A tryptophan on one of the target's helices marks this site, with acidic side chains close by. The target is the molybdopterin-guanine dinucleotide biosynthesis adapter protein from Bacteroidota, or possibly one domain of it, and the binder is a 90-residue minibinder. Nothing here has been made or tested; structures and binding effects alike are predictions.

Target: MNKTIIAIYGTSGKGKSDTIKRTAQLLIDQNPNAKVHIQHDFTNDILLTIQIGTIRIGFESQGDPKSRIFKYNTLGQLADEKLNPKLGNCDIIICASRTRDTTVWKVDEIADEYDFHTVWISSFVSPNLNHQVLNNLAANNIINIINQLINEQL

Starting binder: MVNEVMKEALKKGLSEYLPVTKATQYKRRYIFEAENFLIFVVQFKKPKVVVVKVFDEDTEEMKGVEIPVEEADVESILKAAKEKVEELRQ

Modelled complex:
């Protein structure tokens, strides 16, 4: 399958973390036999993997610039078992980004180093529509992308 | 052109400008910690550029620039890093 990073782009407070958490929860619920390894659980921003057959899907919901992504290289840990043998060698990585700079972002660095394709999607934002419903729709959209990658349609 | 010689030369040059407290290298990236700044130097395979990116941990602002690999020597990388630090201070 095409190794892919799916990055959810948006400003702070726009449901990125909730969308990623909802995606992970839906995927776990849909795959009761999957092996799940949790380094940071759902009480805060998640850092976890879900193993579905031969395919490992990594989740890093924290996209804050002060976040563990930059200082502890958690995206690298999801990509590389030498950095973390319990998280590493994910085929698909789901992550958040507060900004997508025109030059280089951490996502692009990891994608280039480990040969991931990148898919950038915005969180669903509305001043007036129910944000929980929008986050759930976004999560189902991400699951559809994941399924198309697994089935080699993408 | 990520290697130990380049890491040490960059660390030395940055230390003349900012007090570098940590320098790490893994694969095609360097990370330098200096005061409130994280300075990243990353060599991309595609496109063939070196990216210099500076992050201010206090303000959460980031500035960066791409340098073509054929122009990316120690002097040009140091100049870029200094310029981005100064832009963040303004």

All substitutions are in the binder. Each mutant is built on and compared with the reference, the best design so far, and its substitutions carry forward only if it becomes the new reference.

## Mutant 1

If we introduce arginine 29 to asparagine, phenylalanine 40 to leucine and phenylalanine 44 to histidine, should we expect improvement?

Result: No, expect a large decline. In the reference, Arg29 forms a salt bridge with target Glu109, Phe40 grazes target Phe70, and Phe44 rests against target Asp108, Glu109 and Asp112. The mutant cannot be placed reliably on the target, and no single substitution can be blamed.

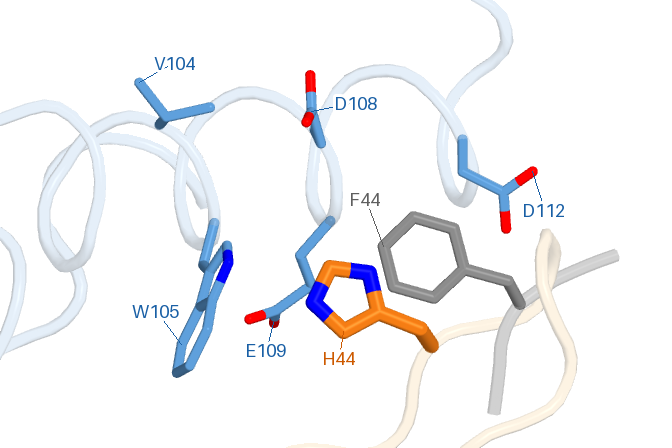
Phenylalanine 44 to histidine, old side chain gray and new orange, with target Trp105, Asp108, Glu109 and Asp112 in blue. Dashes in these pictures mark polar contacts in a single prediction; only those that persist from model to model count as bonds in the text.

## Mutant 2

Is lysine 48 to glycine something I'd regret ordering?

Result: No, predicted binding improves, and this becomes the reference. Neither residue makes lasting contact with the target, so contacts do not explain the gain. Glycine may let this loop bend more comfortably.

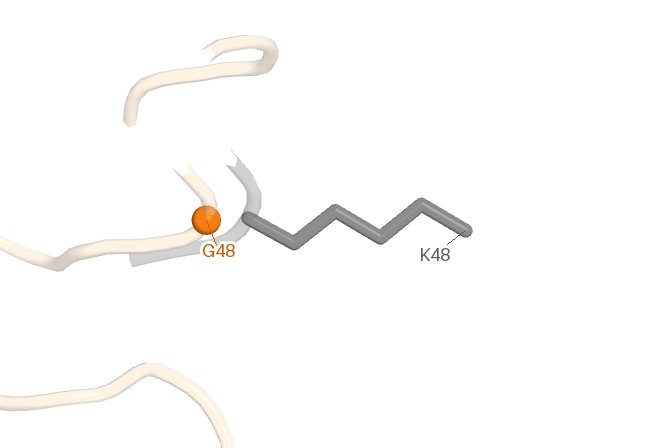
Lysine 48 to glycine, with no target residue near enough to draw.

## Mutant 3

How does the arginine 29 to methionine mutant compare with the reference?

Result: It is predicted to bind far more weakly. Arg29, on the second strand, touches target Asn73 and pairs with Glu109, despite the like charge of target Lys106 nearby. Methionine is long but uncharged, and no dependable binding arrangement emerges, suggesting that the salt bridge matters.

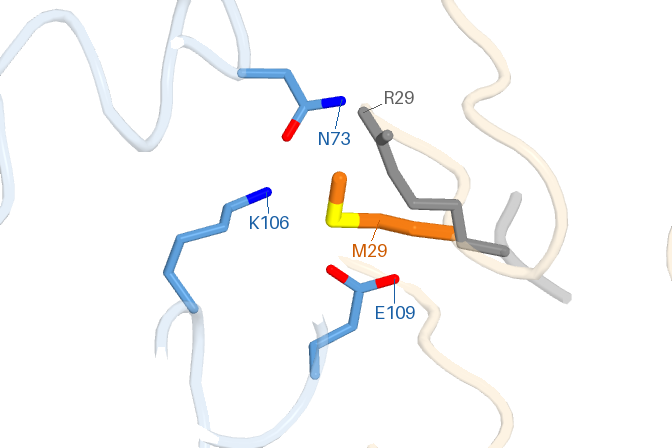
Arginine 29 to methionine, beside target Asn73, Lys106 and Glu109.

## Mutant 4

I'm considering lysine 27 to isoleucine. Is binding better or worse?

Result: Much worse, by prediction. Loop residue Lys27 lies against target Glu113 and Tyr114 and forms a salt bridge with Glu113. Isoleucine lacks both the reach and the charge, which may be why the model finds no convincing complex.

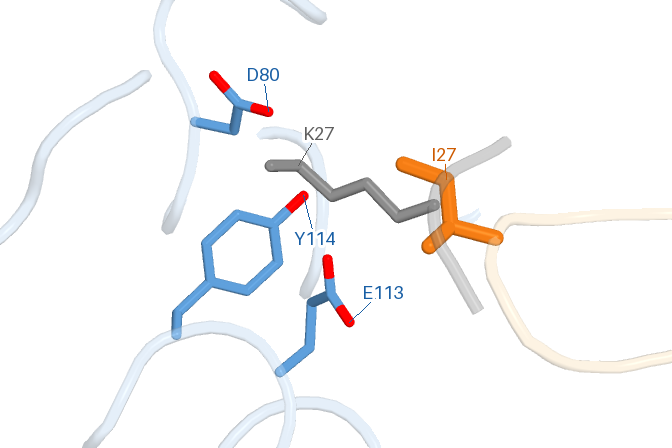
Lysine 27 to isoleucine, near target Asp80, Glu113 and Tyr114.

## Mutant 5

Are arginine 29 to glutamine, lysine 45 to arginine and lysine 53 to isoleucine together likely to strengthen binding?

Result: No, they are predicted to weaken it. Gln29 hydrogen-bonds to target Glu109 in place of the salt bridge. Ile53 still touches target Trp105 but loses lysine's pairing with Glu109, while Arg45 preserves the salt bridge to target Asp115. Binder Tyr26 and Lys27 also switch partners. Losing positive charge around Glu109 is a plausible cause, though no substitution is isolated.

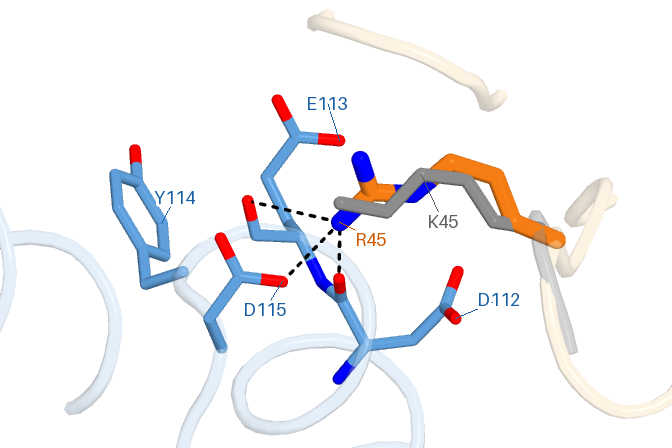
Lysine 45 to arginine, beside target Asp112, Glu113, Tyr114 and Asp115.

## Mutant 6

Should we expect improvement from lysine 53 to proline, isoleucine 67 to leucine and valine 69 to isoleucine?

Result: Yes, improvement is expected, and all three enter the reference. Pro53, on the fourth strand, keeps the contact with target Trp105 and gives up the salt bridge to Glu109, so that bridge appears dispensable. Positions 67 and 69 have no persistent target contact before or after. The contacts neither explain the gain nor show which substitution provides it.

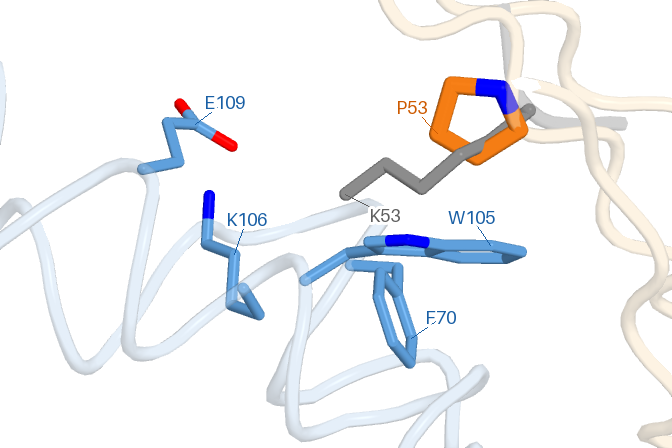
Lysine 53 to proline, near target Phe70, Trp105, Lys106 and Glu109.

## Mutant 7

Would I regret ordering proline 47 to lysine?

Result: No, computed binding improves, making this the reference. Pro47 has no stable target contact, whereas Lys47 brushes target Asp108 and Asp112. Neighboring binder Lys46 gains contact with Asp112 and a salt bridge to target Asp115, although Lys45 loses a hydrogen bond to the Asp112 backbone. A more positive, more flexible loop probably suits this acidic patch.

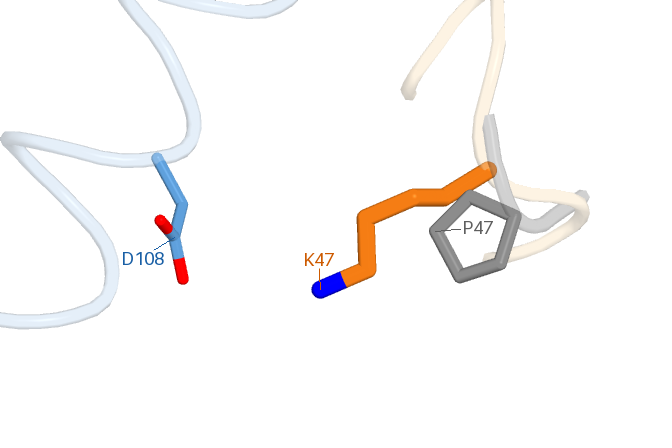
Proline 47 to lysine, near target Asp108.

## Mutant 8

How does a mutant with arginine 29 to methionine, phenylalanine 55 to tyrosine and glutamate 66 to glutamine compare with the reference?

Result: Its predicted binding is far weaker. Met29 touches target Asn73 and Trp105 but loses arginine's salt bridge to Glu109 and hydrogen bond to the Phe70 backbone. Tyr55 keeps target Pro65 and Lys66 but loses Ser67 and Phe70. Gln66 drops a faint contact with Trp105. Given mutant 3, methionine is the leading suspect.

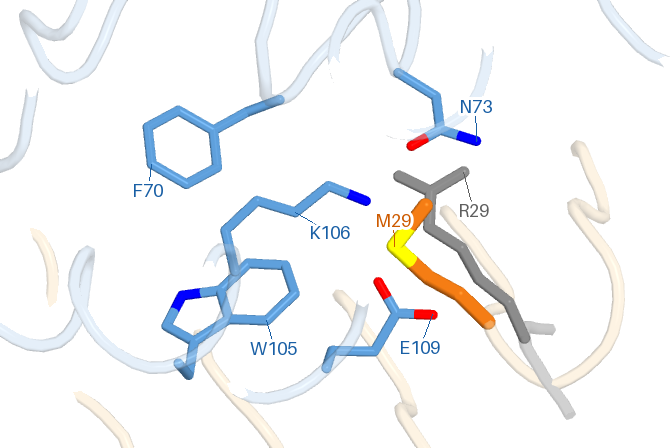
Arginine 29 to methionine, among target Phe70, Asn73, Trp105, Lys106 and Glu109.

## Mutant 9

Is binding better or worse with phenylalanine 55 to tyrosine, glutamate 60 to serine and proline 68 to aspartate?

Result: Worse; predicted binding drops. Tyr55 gains hydrogen bonds to the target backbone at Pro65 and Ser67 but leaves Lys66 and Phe70. Ser60 gives up glutamate's salt bridge with target Lys66 and only skims Pro65. Position 68 stays out of regular contact. The new bonds may not repay the lost packing and charge pairing, but individual effects are unresolved.

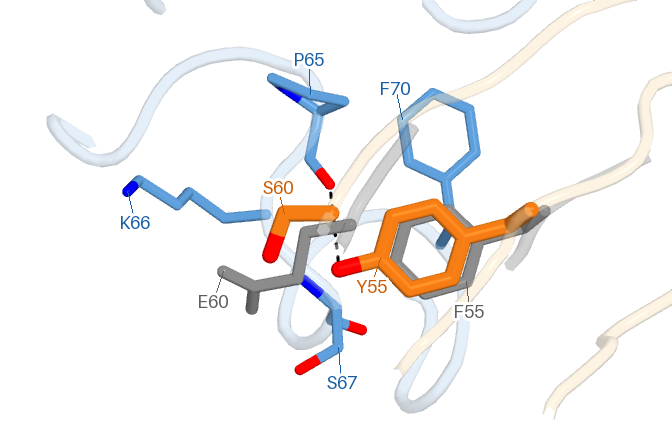
Phenylalanine 55 to tyrosine and glutamate 60 to serine, beside target Pro65, Lys66, Ser67 and Phe70.

## Mutant 10

Is arginine 29 to methionine alone likely to strengthen the current reference?

Result: No, it is expected to weaken binding greatly. Met29 nestles against target Asn73, Trp105 and Lys106, and binder Phe40 and Val42 gain contact with Trp105. However, the bonds to target Glu109 and the Phe70 backbone vanish, as does binder Tyr26's hydrogen bond to target Asp80. Extra nonpolar contact apparently cannot replace arginine's polar interactions.

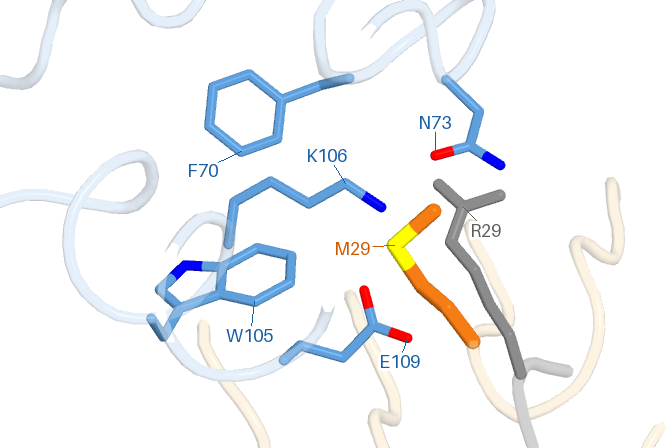
Arginine 29 to methionine, with target Phe70, Asn73, Trp105, Lys106 and Glu109.

## Mutant 11

If we introduce valine 42 to asparagine, should we expect improvement?

Result: No, expect a steep decline. Val42, on the third strand, sits against target Glu109. Asn42 keeps that contact and adds a hydrogen bond, but binder Phe55 loses touch with target Pro65 and Phe70. Asparagine suits strands less well than valine and may disturb how the sheet meets the target.

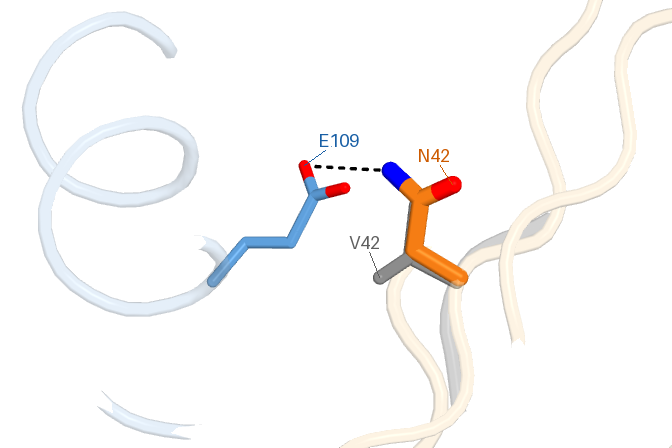
Valine 42 to asparagine, beside target Glu109.

## Mutant 12

Would I regret ordering arginine 29 to methionine, phenylalanine 55 to tyrosine and lysine 79 to glutamate together?

Result: Probably; modelled binding gets much worse. Met29 again trades the bonds to target Glu109 and Phe70 for contact with Trp105. Tyr55 touches only target Pro65, hydrogen-bonding to its backbone. Position 79, on the second helix, has no lasting target contact either way. Methionine alone causes a large drop, so the others' effects remain unclear.

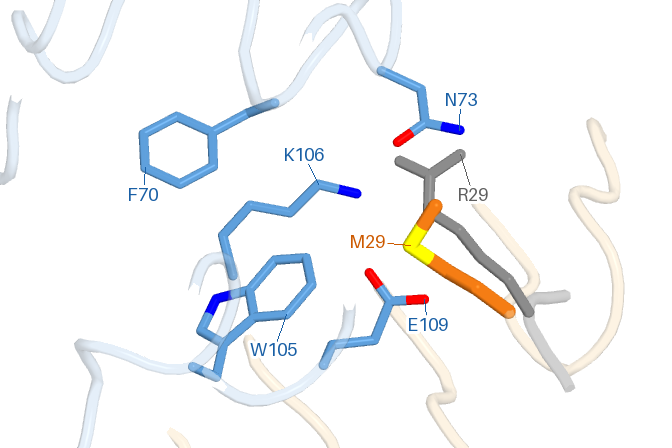
Arginine 29 to methionine, near target Phe70, Asn73, Trp105, Lys106 and Glu109.

## Mutant 13

How does the valine 51 to tryptophan mutant compare with the reference?

Result: It is expected to bind far more weakly. Both side chains meet target Trp105 from the fourth strand. With tryptophan, binder Arg29 gains a hydrogen bond to target Asn73, but binder Phe55 loses target Phe70. The bulky ring may push the sheet out of position.

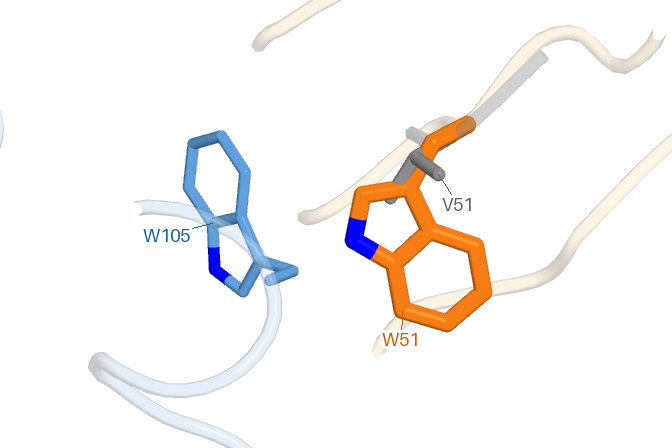
Valine 51 to tryptophan, against target Trp105.

## Mutant 14

I'm deciding whether to order the arginine 28 to tyrosine mutant. Does it bind the target better or worse than the reference?

Result: Worse; predicted binding falls sharply. Loop residue Arg28 forms a salt bridge with target Glu113, which neutral tyrosine cannot reproduce. The mutant's placement becomes uncertain, suggesting that this position needs its charge.

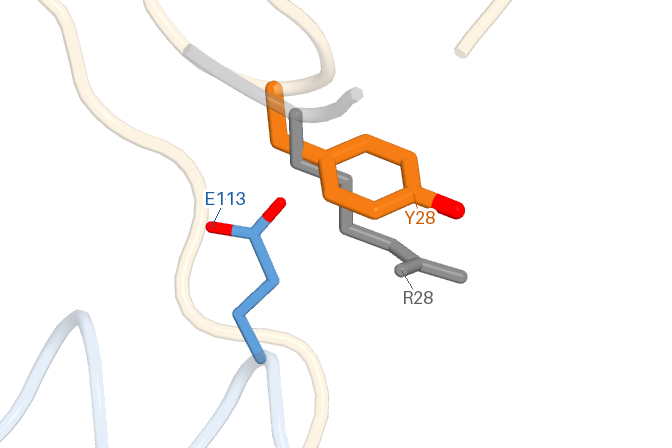
Arginine 28 to tyrosine, beside target Glu113.

## Mutant 15

Is lysine 45 to glutamate likely to strengthen binding?

Result: No, it is predicted to weaken it severely. Loop residue Lys45 lies against target Asp112 and Glu113, hydrogen-bonds with both and pairs with Asp115. Glutamate puts negative charge among these acids, and repulsion likely explains why no credible complex is found.

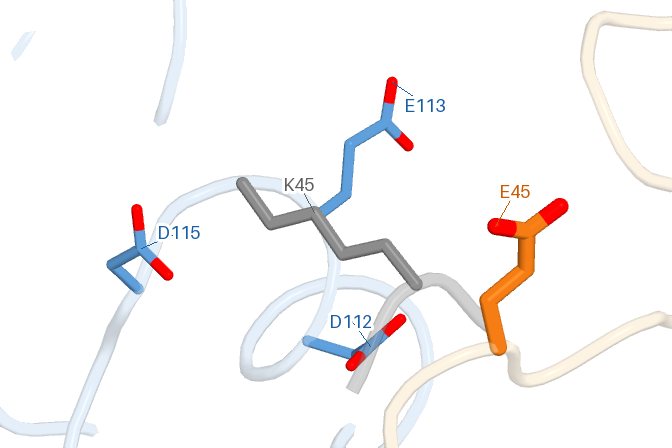
Lysine 45 to glutamate, near target Asp112, Glu113 and Asp115.

## The best design

Mutant 7 is best overall, with a confidently modelled interface and far better predicted binding than the start. It carries proline 47 to lysine, lysine 48 to glycine, lysine 53 to proline, isoleucine 67 to leucine and valine 69 to isoleucine.

Final binder: MVNEVMKEALKKGLSEYLPVTKATQYKRRYIFEAENFLIFVVQFKKKGVVVVPVFDEDTEEMKGVELPIEEADVESILKAAKEKVEELRQ

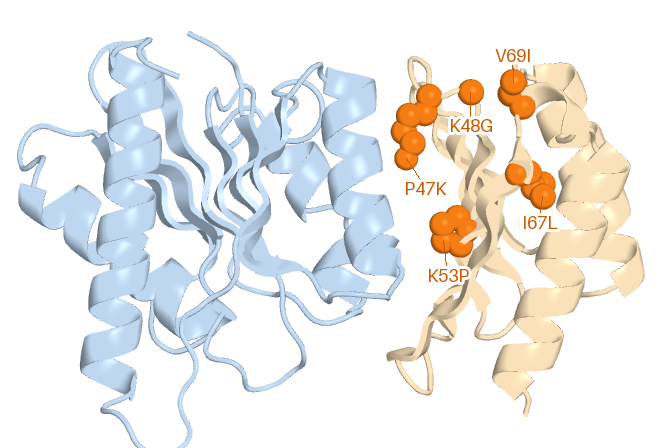
The final complex, target pale blue and binder pale orange, with side chains that differ from the start as orange spheres.

## What this target wants

The predictions favor positive side chains facing the target's acids: binder Arg29 at Glu109, Lys27 and Arg28 at Glu113, and Lys45 and Lys46 at Asp112 and Asp115. In that last loop, they prefer Lys47 and Gly48.

They also favor compact nonpolar residues on the sheet, with binder Val42 against target Glu109 and Val51 against Trp105. Binder Phe44 covers target Asp108, Glu109 and Asp112, Phe55 covers Pro65 and Phe70, Glu60 pairs with Lys66, and Tyr26 hydrogen-bonds to Asp80, though none of these four is changed on its own.

The predictions argue against removing the charge at binder positions 27 to 29, reversing it at 45, placing a polar amide at 42 or adding a bulky ring at 51. An added hydrogen bond or nonpolar contact is no guarantee of better predicted binding when existing salt bridges or packing are lost.